# Shaping a minibinder against a Siphonobacter PDDEXK-like protein

A phenylalanine sits where one of the target's helices gives way to a loop, its aromatic ring next in line after a tyrosine and a leucine. This site belongs to the putative exodeoxyribonuclease 8 PDDEXK-like domain-containing protein from Siphonobacter, and its partner here is a helical minibinder of 94 residues. Every verdict on binding, like every structure, is computed rather than measured.

Target sequence: METKMNEESYRQLRRISNSDLSRFRDYLFGKKSYIPPRTATFGRALHATLLEPNVPQIEVHTADQERLALLEKNLRSHKAFNWYRQYSKKEHAQLFTDSATDLLCKARLDMVYQNRVVLDLKTTSARSYQDFISQCHNLEYDRQAAFYLDSLGGTGKQFIFVGVQKKEPYDIFWFETTPEFLAEGRKKYQFLLETWKEVNFDFNQGEPWRLVA

Starting binder: MSKKEEDLLMRVQIARLKFQSRYKKLVKNPELREEILEDMIKIAKEFVKLFKLYRKLYGLNENLKKAKKSFKEIIESSDPEVYEKFKKYIKEVD

Backbone model:
């Protein structure tokens, strides 16, 4: 069954998301993750403009308005991206059960083409394609890619990161993930889910799962 | 924080969370009390071992203080048998 829902309804689902796994990892390692609001807003604005044009658009800082328009134009002009943007399910909510742990999970996929190719749009400060690949490893995008791809079940599926450079020359980095990249990511999310189950973790220990910073 | 420090802190936190989870299971399942208490002893020993190692290598930071507090609170708020079996582990992390 197709699972279309708005972002608020998705967030209120009592299922484990990749971002929940990130917060659990941070908790285990004694870290506090922080993304500046301006950076988070810019990424969300680009996503909304390209993937959800029929929802209320997000206001960005005045200094970013021209850059947002430029990046949008560049992505619409990119033949492969624009094909997938037109013919993919966008912001698709996927509900699934992790077979190893029986934990109830969820994923919100940027683009899903023919239930076979998943694409994820990332704004990046990377200065080159190789820098972008390094960032994907450092930011645990391998975990995200594996978790998202596995949410669809089956075999023979592909995950692509579309990295959009926020500064000149505003390149588009087209990263088709490898089996090795996905295998490393799979180990990470499986470890986190197994630990979550082993300790019977309640992320909300007095707080709703749906709290947003 | 280095990768080695992060990994050790993670292990301290997992041990503490396991202890908490087993105590909740103990309360809900009185018929399994012996088995659960044995498991809790193993976990308490592991927690103490990891706590002492972390403190020796990296000192007593806020994360470690919180882990200690949580561990102590479970034992101090428990029934007399649990308190008597586990109070020695509180002393080991003081």
């Amino acid at each position: 069954m197709e699972t279309k829902m708005n972002e608020e309804s998705y967030r209120q689902l009592r299922r484990i998301s990749n971002s929940d796994l990130s917060r659990f990892r941070d908790y285990l390692f004694g870290k506090k993750s922080y993304i500046p609001p301006r950076t988070a807003t810019f990424g969300r604005a680009l996503h909304a403009t390209l993937l959800e044009p029929n929802v209320p658009q997000i206001e960005v800082h005045t200094a970013d308005q021209e850059r947002l328009a430029l990046l949008e134009k560049n992505l619409r002009s990119h033949k492969a991206f624009n094909w997938y943007r037109q013919y993919s399910k966008k912001e698709h909510a996927q509900l699934f059960t992790d077979s190893a742990t029986d934990l109830l999970c969820k994923a919100r996929l940027d683009m899903v083409y023919q239930n076979r190719v998943v694409l994820d749009l990332k704004t990046t400060s990377a200065r080159s394609y190789q820098d972008f690949i390094s960032q994907c490893h450092n930011l645990e995008y391998d975990r995200q890619a594996a978790f998202y791809l596995d949410s669809l079940g089956g075999t023979g599926k592909q995950f692509i990161f579309v990295g959009v450079q926020k500064k000149e020359p505003y390149d588009i980095f087209w990263f088709e993930t490898t089996p090795e990249f996905l295998a490393e990511g799979r180990k990470k999310y499986q470890f986190l889910l197994e630990t979550w189950k082993e300790v019977n973790f309640d992320f909300n220990q007095g707080e709703p799962w749906r709290l947003v910073a | 924080m280095s990768k080695k420090e992060e990994d050790l802190l993670m292990r301290v936190q997992i041990a503490r969370l396991k202890f908490q989870s087993r105590y909740k299971k103990l309360v809900k399942n009185p018929e399994l009390r012996e088995e659960i208490l044995e498991d809790m002893i193993k976990i308490a020993k592991e927690f103490v071992k990891l706590f002492k190692l972390y403190r020796k290598l990296y000192g007593l930071n806020e994360n470690l203080k919180k882990a200690k507090k949580s561990f102590k609170e479970i034992i101090e708020s428990s029934d007399p048998e649990v308190y008597e079996k586990f109070k020695k582990y509180i002393k080991e992390v003081d």

At the outset, the binder's helix 1 lies across two stretches of the target, Tyr27 to Lys31 and Phe191 to Val199. From helix 3, binder Asn63 reaches the backbone of target Gly30. All mutations are in the binder, and each design is made from and compared with the current lead, the best design so far.

## 1. Lysine 18

Problem: What does p.Lys18Ala, in helix 1, do to the starting design?

Solution: It is predicted to be deleterious and is dropped. Binder Lys18 rests against target Glu198, whereas the alanine design cannot be placed reliably. Losing a long, positive side chain beside an acidic residue is a plausible cause.

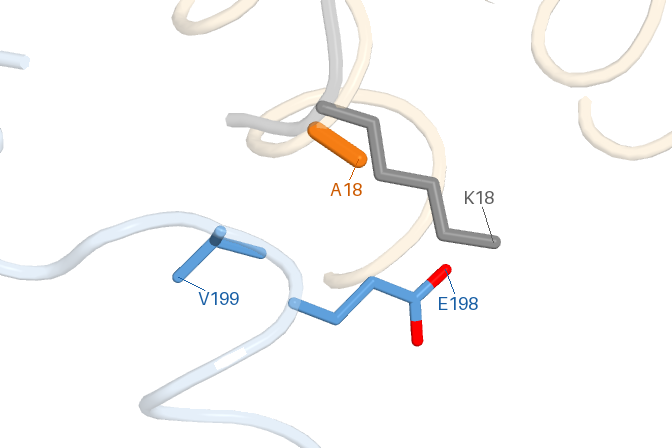
The p.Lys18Ala site, with the old side chain gray, the new one orange, and target Glu198 and Val199 blue. The close-ups each come from a single predicted structure, whose polar contacts are dashed; the description keeps to bonds found in a majority of the models.

## 2. Leucine 9 and glutamine 13

Problem: How do p.Leu9Phe and p.Gln13His, a turn apart in helix 1, fare together?

Solution: Predicted binding is much stronger, and this becomes the current lead. Binder Phe9 keeps leucine's contact with target Phe29 and extends to Gly30. Where Gln13 leans on target Leu28, His13 lies against Tyr27 and hydrogen-bonds to the backbone of both residues, although binder Arg16 loses its bond to Tyr27. The two rings may fit this helix end more closely, but neither can be credited alone.

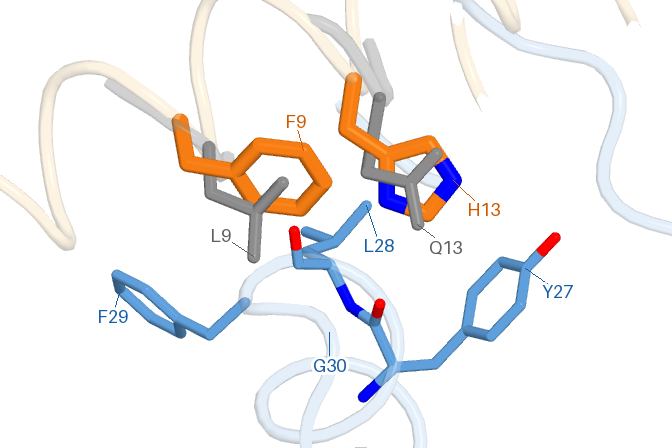
Mutations p.Leu9Phe and p.Gln13His beside target Tyr27, Leu28, Phe29 and Gly30.

## 3. Histidine 13 and asparagine 63

Problem: What if the reversion p.His13Gln is paired with p.Asn63Lys in helix 3?

Solution: The pair is predicted to destabilize the complex, so the current lead stands. Binder Gln13 touches target Leu28 and keeps the backbone bond to Tyr27, but loses the one to Leu28. Binder Lys63 only grazes target Phe29 and Gly30, giving up asparagine's bond to Gly30. Either loss could matter, and the return of binder Arg16's bond to target Tyr27 apparently does not compensate.

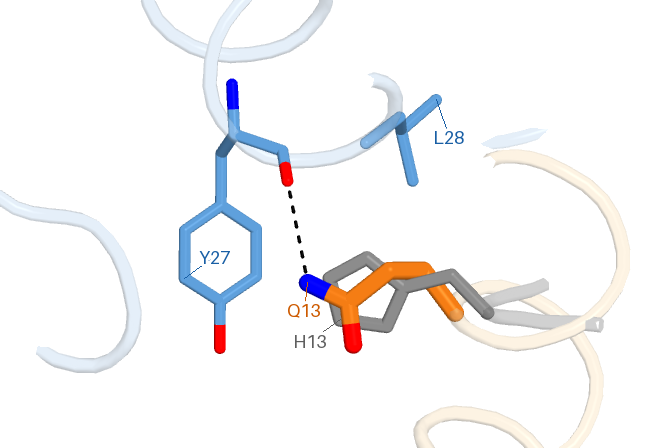
Mutation p.His13Gln beside target Tyr27 and Leu28.

## 4. Aspartate 7

Problem: What comes of p.Asp7Tyr, early in helix 1?

Solution: It is predicted to be beneficial and joins the current lead. Binder Asp7 hardly reaches target Phe29, while Tyr7 settles against it. An aromatic ring is probably a better neighbour for that nonpolar side chain than a short, charged carboxylate.

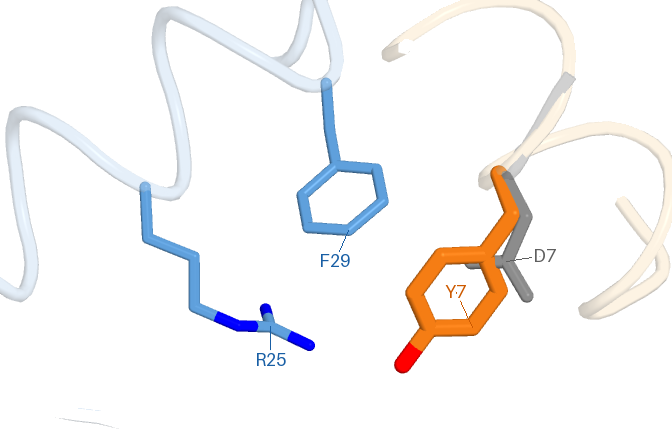
Mutation p.Asp7Tyr with target Arg25 and Phe29.

## 5. Asparagine 63

Problem: How does p.Asn63Lys behave by itself?

Solution: Predicted binding is weaker, and asparagine stays. Binder Asn63 sits against target Gly30 and hydrogen-bonds to its backbone, whereas lysine merely brushes Phe29 and Gly30. Glycine leaves its backbone accessible, and a short amide seems to meet it better than a long, flexible amine.

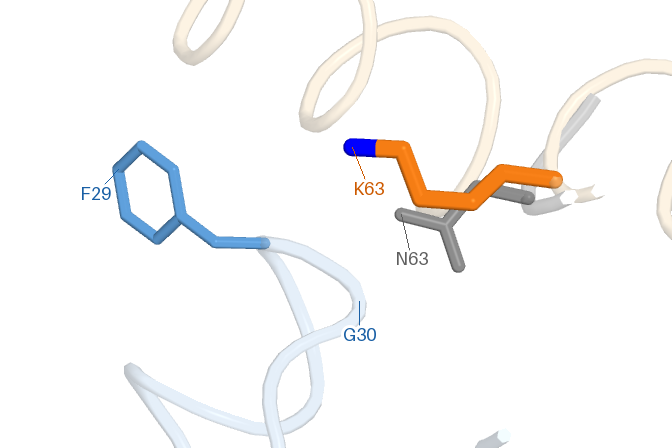
Mutation p.Asn63Lys near target Phe29 and Gly30.

## 6. Serine 70

Problem: What is the effect of p.Ser70Asn in helix 3?

Solution: It is predicted to be neutral and is not kept. Neither side chain makes lasting contact with the target. Elsewhere, a salt bridge between binder Lys18 and target Glu198 disappears at no evident cost.

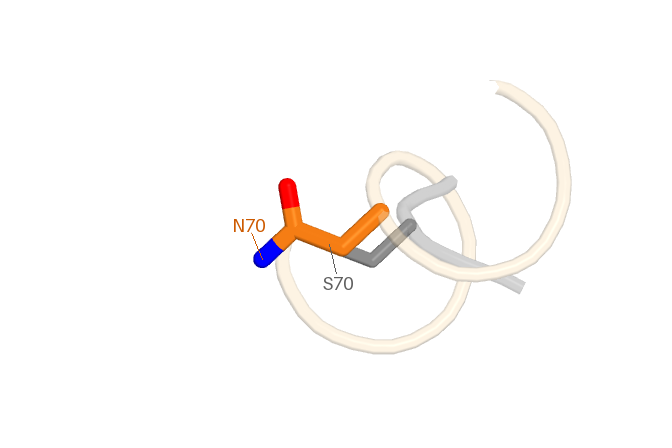
Mutation p.Ser70Asn, with no target residue close enough to draw.

## 7. Serine 21

Problem: How does the complex respond to p.Ser21Leu, late in helix 1?

Solution: Predicted binding is much weaker, so serine remains. Binder Ser21 touches target Val199 and hydrogen-bonds to its backbone. Leucine contacts Val199 and Asn200 but cannot make that bond, and binder Arg22 loses both its backbone bond and its salt bridge to target Glu198. The extra bulk may push this end of the helix out of position.

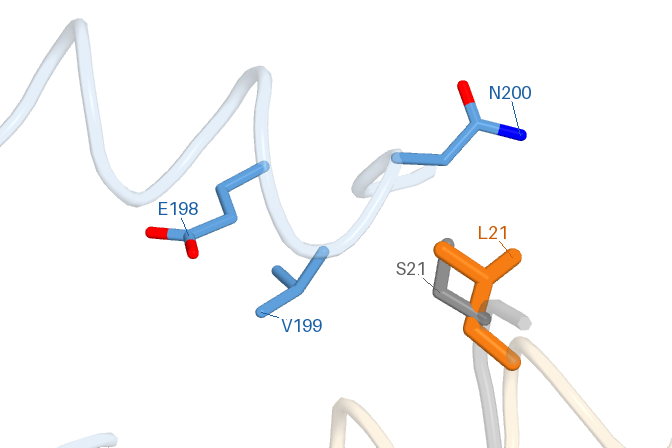
Mutation p.Ser21Leu beside target Glu198, Val199 and Asn200.

## 8. Leucine 17

Problem: What follows from p.Leu17Val, midway along helix 1?

Solution: It is predicted to be strongly deleterious and is discarded. Both side chains meet target Tyr27 and Val199, so the contacts do not explain the result. Shorter, beta-branched valine may fill the space less well, and it is generally less suited to helices.

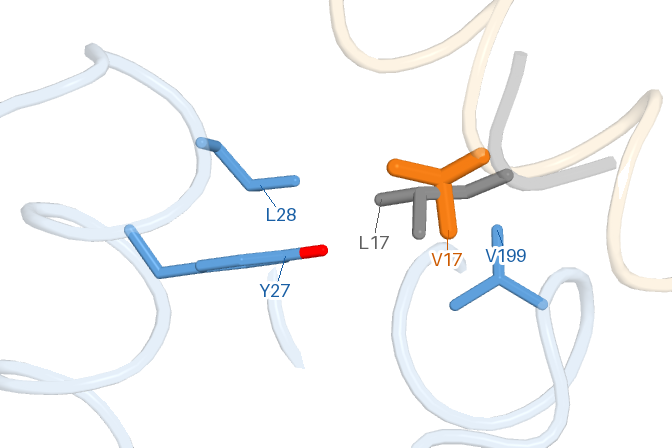
Mutation p.Leu17Val with target Tyr27, Leu28 and Val199.

## 9. Phenylalanine 9 and methionine 10

Problem: What happens when helix 1 takes both p.Phe9Lys and p.Met10Ile?

Solution: They are predicted to destabilize the complex greatly, and neither is kept. In the current lead, binder Phe9 covers target Phe29 and Gly30, while binder Met10 nestles among target Leu28, Phe29 and Phe191. The new design finds no dependable binding position. A charge beside this nonpolar patch, a branched replacement for flexible methionine, or both could be responsible.

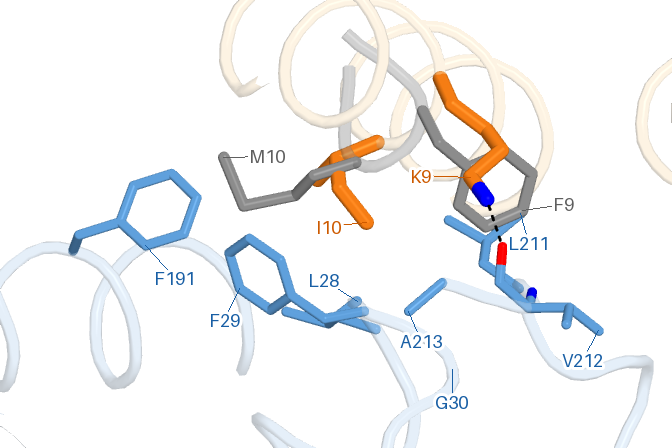
Mutations p.Phe9Lys and p.Met10Ile, with target residues including Leu28, Phe29, Gly30 and Phe191.

## 10. Methionine 10 and lysine 24

Problem: How does a design with p.Met10Trp and p.Lys24Thr, both in helix 1, compare?

Solution: Its predicted binding is far weaker, leaving the current lead in place. Binder Trp10 meets target Leu28, Phe29 and Phe191, just as methionine does, while Thr24 loses lysine's faint contact with target Gln205. A large, rigid indole may fit the patch poorly, but the two mutations are not tested separately.

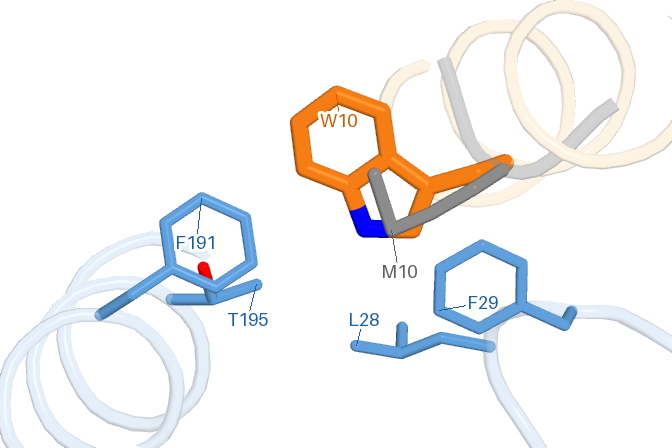
Mutation p.Met10Trp among target Leu28, Phe29, Phe191 and Thr195.

## 11. Glutamate 6

Problem: What does p.Glu6Leu do near the start of helix 1?

Solution: It is predicted to be highly deleterious, and glutamate stays. Binder Glu6 lies against target Phe29, and leucine adds Lys31, but the wider interface shifts. Binder Phe9 and His13 gain contact with target Trp209, and His13 with Leu28. Meanwhile Phe9 leaves target Gly30, and binder Ser21 and Asn63 lose their bonds to the target backbone. Glutamate's charge, near target Lys31, may help keep the helix aligned.

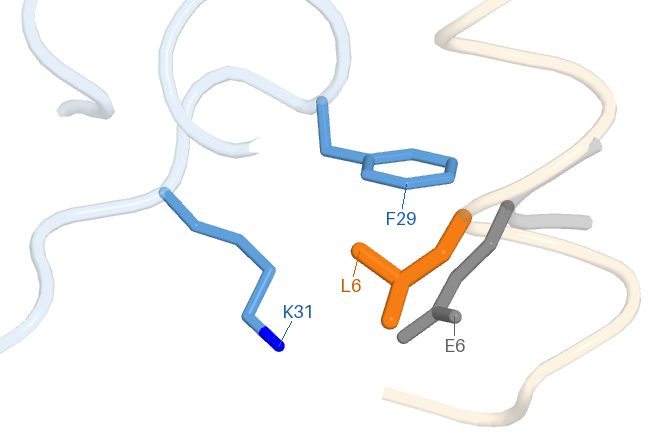
Mutation p.Glu6Leu beside target Phe29 and Lys31.

## 12. Serine 77

Problem: What is the effect of p.Ser77Ile in helix 3?

Solution: It is predicted to stabilize the complex and is carried into the current lead. Neither residue touches the target consistently, so the contacts offer no explanation. Isoleucine might improve the binder's own packing, though that is conjecture.

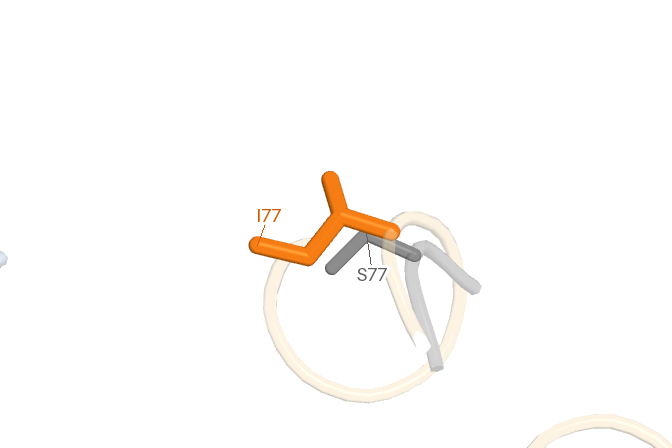
Mutation p.Ser77Ile, with no target residue near enough to show.

## 13. Lysine 65

Problem: How does the charge reversal p.Lys65Glu, in helix 3, fare?

Solution: It is predicted to be neutral, and the current lead keeps lysine. Neither side chain engages the target in a sustained way, which probably explains why either charge is tolerated.

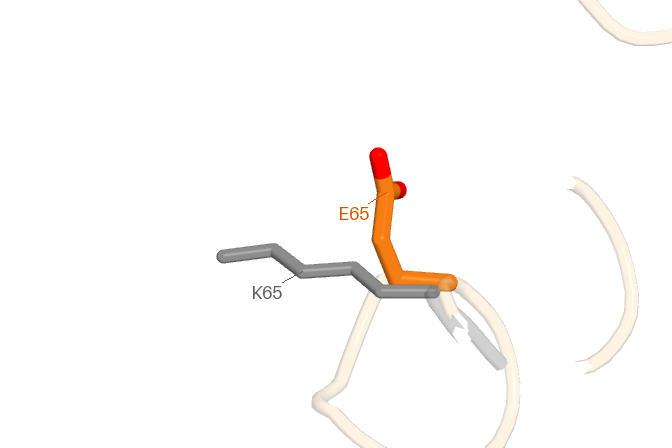
Mutation p.Lys65Glu, with no target residue within drawing range.

## 14. Tyrosine 7

Problem: What comes of p.Tyr7Ala in helix 1?

Solution: Predicted binding is weaker, so tyrosine is retained. In the model of the current lead, binder Tyr7 only skims target Phe29, and so does alanine, leaving the difference unexplained by contacts. Still, tyrosine outperforms both aspartate and alanine, suggesting that even a loosely placed ring helps here.

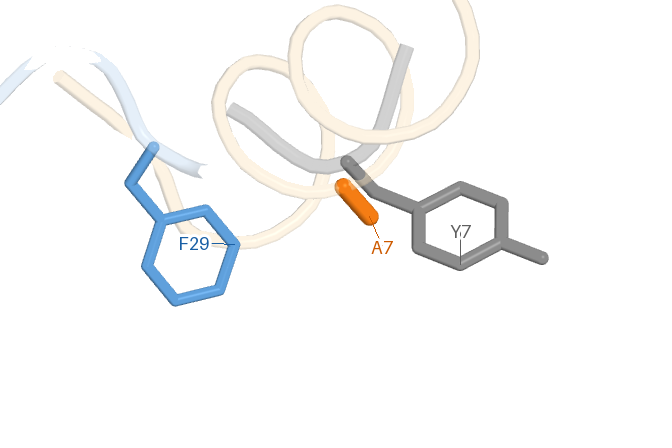
Mutation p.Tyr7Ala near target Phe29.

## 15. Serine 21

Problem: How does helix 1 take p.Ser21Val?

Solution: The mutation is predicted to be deleterious and is set aside. Both side chains rest against target Val199, and serine shows no hydrogen bond in this lead, so a lost bond cannot be the whole explanation. Since valine and leucine both do worse, the position seems to prefer something small and polar.

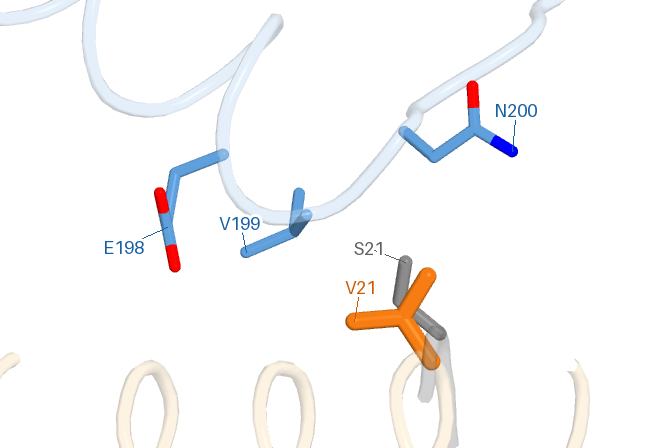
Mutation p.Ser21Val with target Glu198, Val199 and Asn200.

## 16. Phenylalanine 9

Problem: What follows from p.Phe9Asn in helix 1?

Solution: It is predicted to destabilize the complex severely, and phenylalanine stays. Binder Asn9 trades the ring's contact with target Phe29 and Gly30 for hydrogen bonds to the backbone of Leu28 and Phe29. At the same time, binder His13 loses its backbone bonds to target Tyr27 and Leu28. The new bonds apparently cannot replace the nonpolar cover, and they may draw the helix away from the position histidine needs.

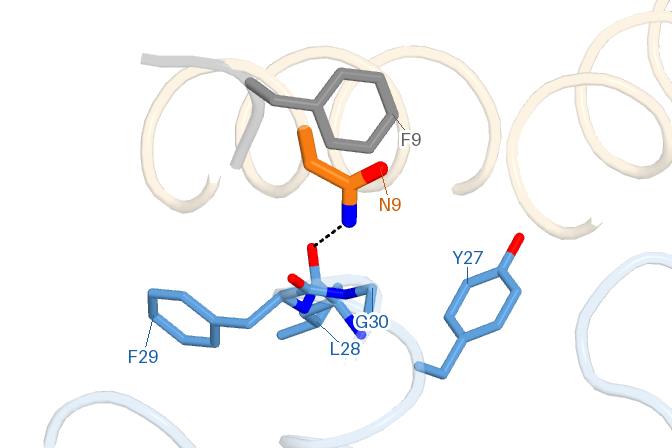
Mutation p.Phe9Asn beside target Tyr27, Leu28, Phe29 and Gly30.

## 17. Glutamine 20

Problem: What does p.Gln20Asp do in helix 1?

Solution: Predicted binding is about the same, and the current lead is unchanged. Binder Gln20 just reaches target Leu211, while the shorter aspartate has no persistent partner. That marginal contact seems to contribute little.

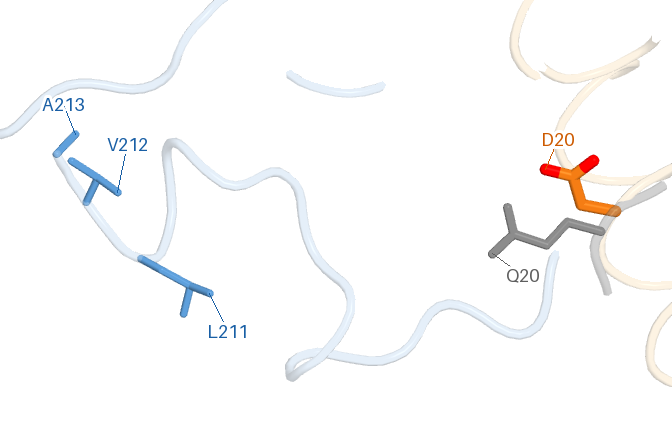
Mutation p.Gln20Asp near target Leu211, Val212 and Ala213.

## 18. Methionine 10 and asparagine 63

Problem: How do p.Met10Asp in helix 1 and p.Asn63His in helix 3 fare together?

Solution: They are predicted to be strongly deleterious and are not adopted. Binder Met10 normally contacts target Leu28, Phe29 and Phe191, and binder Asn63 bonds to target Gly30, but this design yields no trustworthy arrangement. Burying a carboxylate among nonpolar residues is probably costly, although histidine may share the blame.

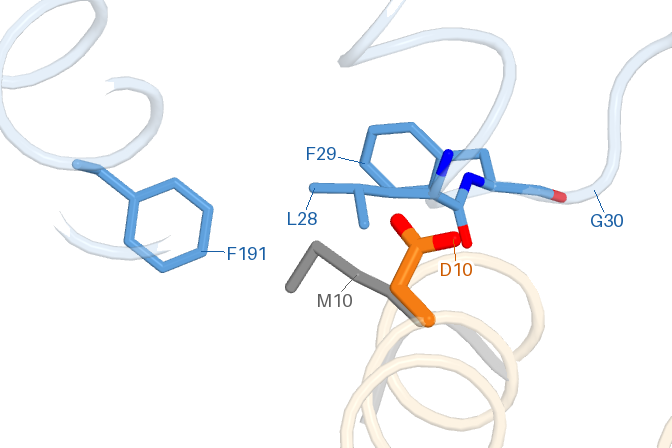
Mutation p.Met10Asp, laid onto the earlier design's pose, with target Leu28, Phe29, Gly30 and Phe191.

## The resulting binder

The best overall is design 12, which carries p.Asp7Tyr, p.Leu9Phe, p.Gln13His and p.Ser77Ile. Its predicted binding is much stronger than that of the starting design, and its interface is modelled with confidence.

Final binder: MSKKEEYLFMRVHIARLKFQSRYKKLVKNPELREEILEDMIKIAKEFVKLFKLYRKLYGLNENLKKAKKSFKEIIEISDPEVYEKFKKYIKEVD

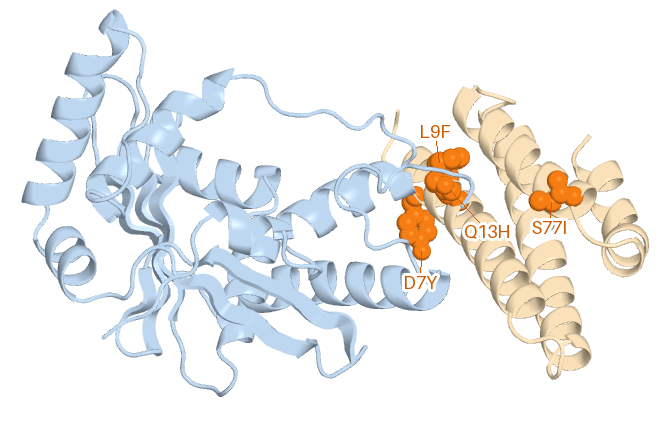
The whole final complex, with the target pale blue, the binder pale orange, and side chains that differ from the start as orange spheres.

## What this target wants from a binder

The predictions favor a helix that covers target Leu28, Phe29 and Phe191 with nonpolar side chains: an aromatic ring at binder position 9 and flexible methionine at 10, with tyrosine nearby at 7. They also favor hydrogen bonds to the target backbone, from binder His13 to Tyr27 and Leu28, and from binder Asn63 to Gly30. The evidence for Met10 and His13 comes only from paired mutations.

Farther along, the models prefer binder Leu17 against target Tyr27 and Val199, and a small serine at 21. Complementary charges flank the interface, with binder Glu6 beside target Lys31, and binder Lys18 and Arg22 beside target Glu198. Isoleucine at binder position 77 is favored without steady contact, while positions 20, 65 and 70 tolerate the substitutions tried.

The predictions argue against polar or charged residues at binder positions 9 and 10, extra bulk at 21 and perhaps 10, leucine at 6, valine at 17, alanine at 7 or 18, and lysine at 63. They also disfavor new contacts that come at the expense of established hydrogen bonds to the target's backbone.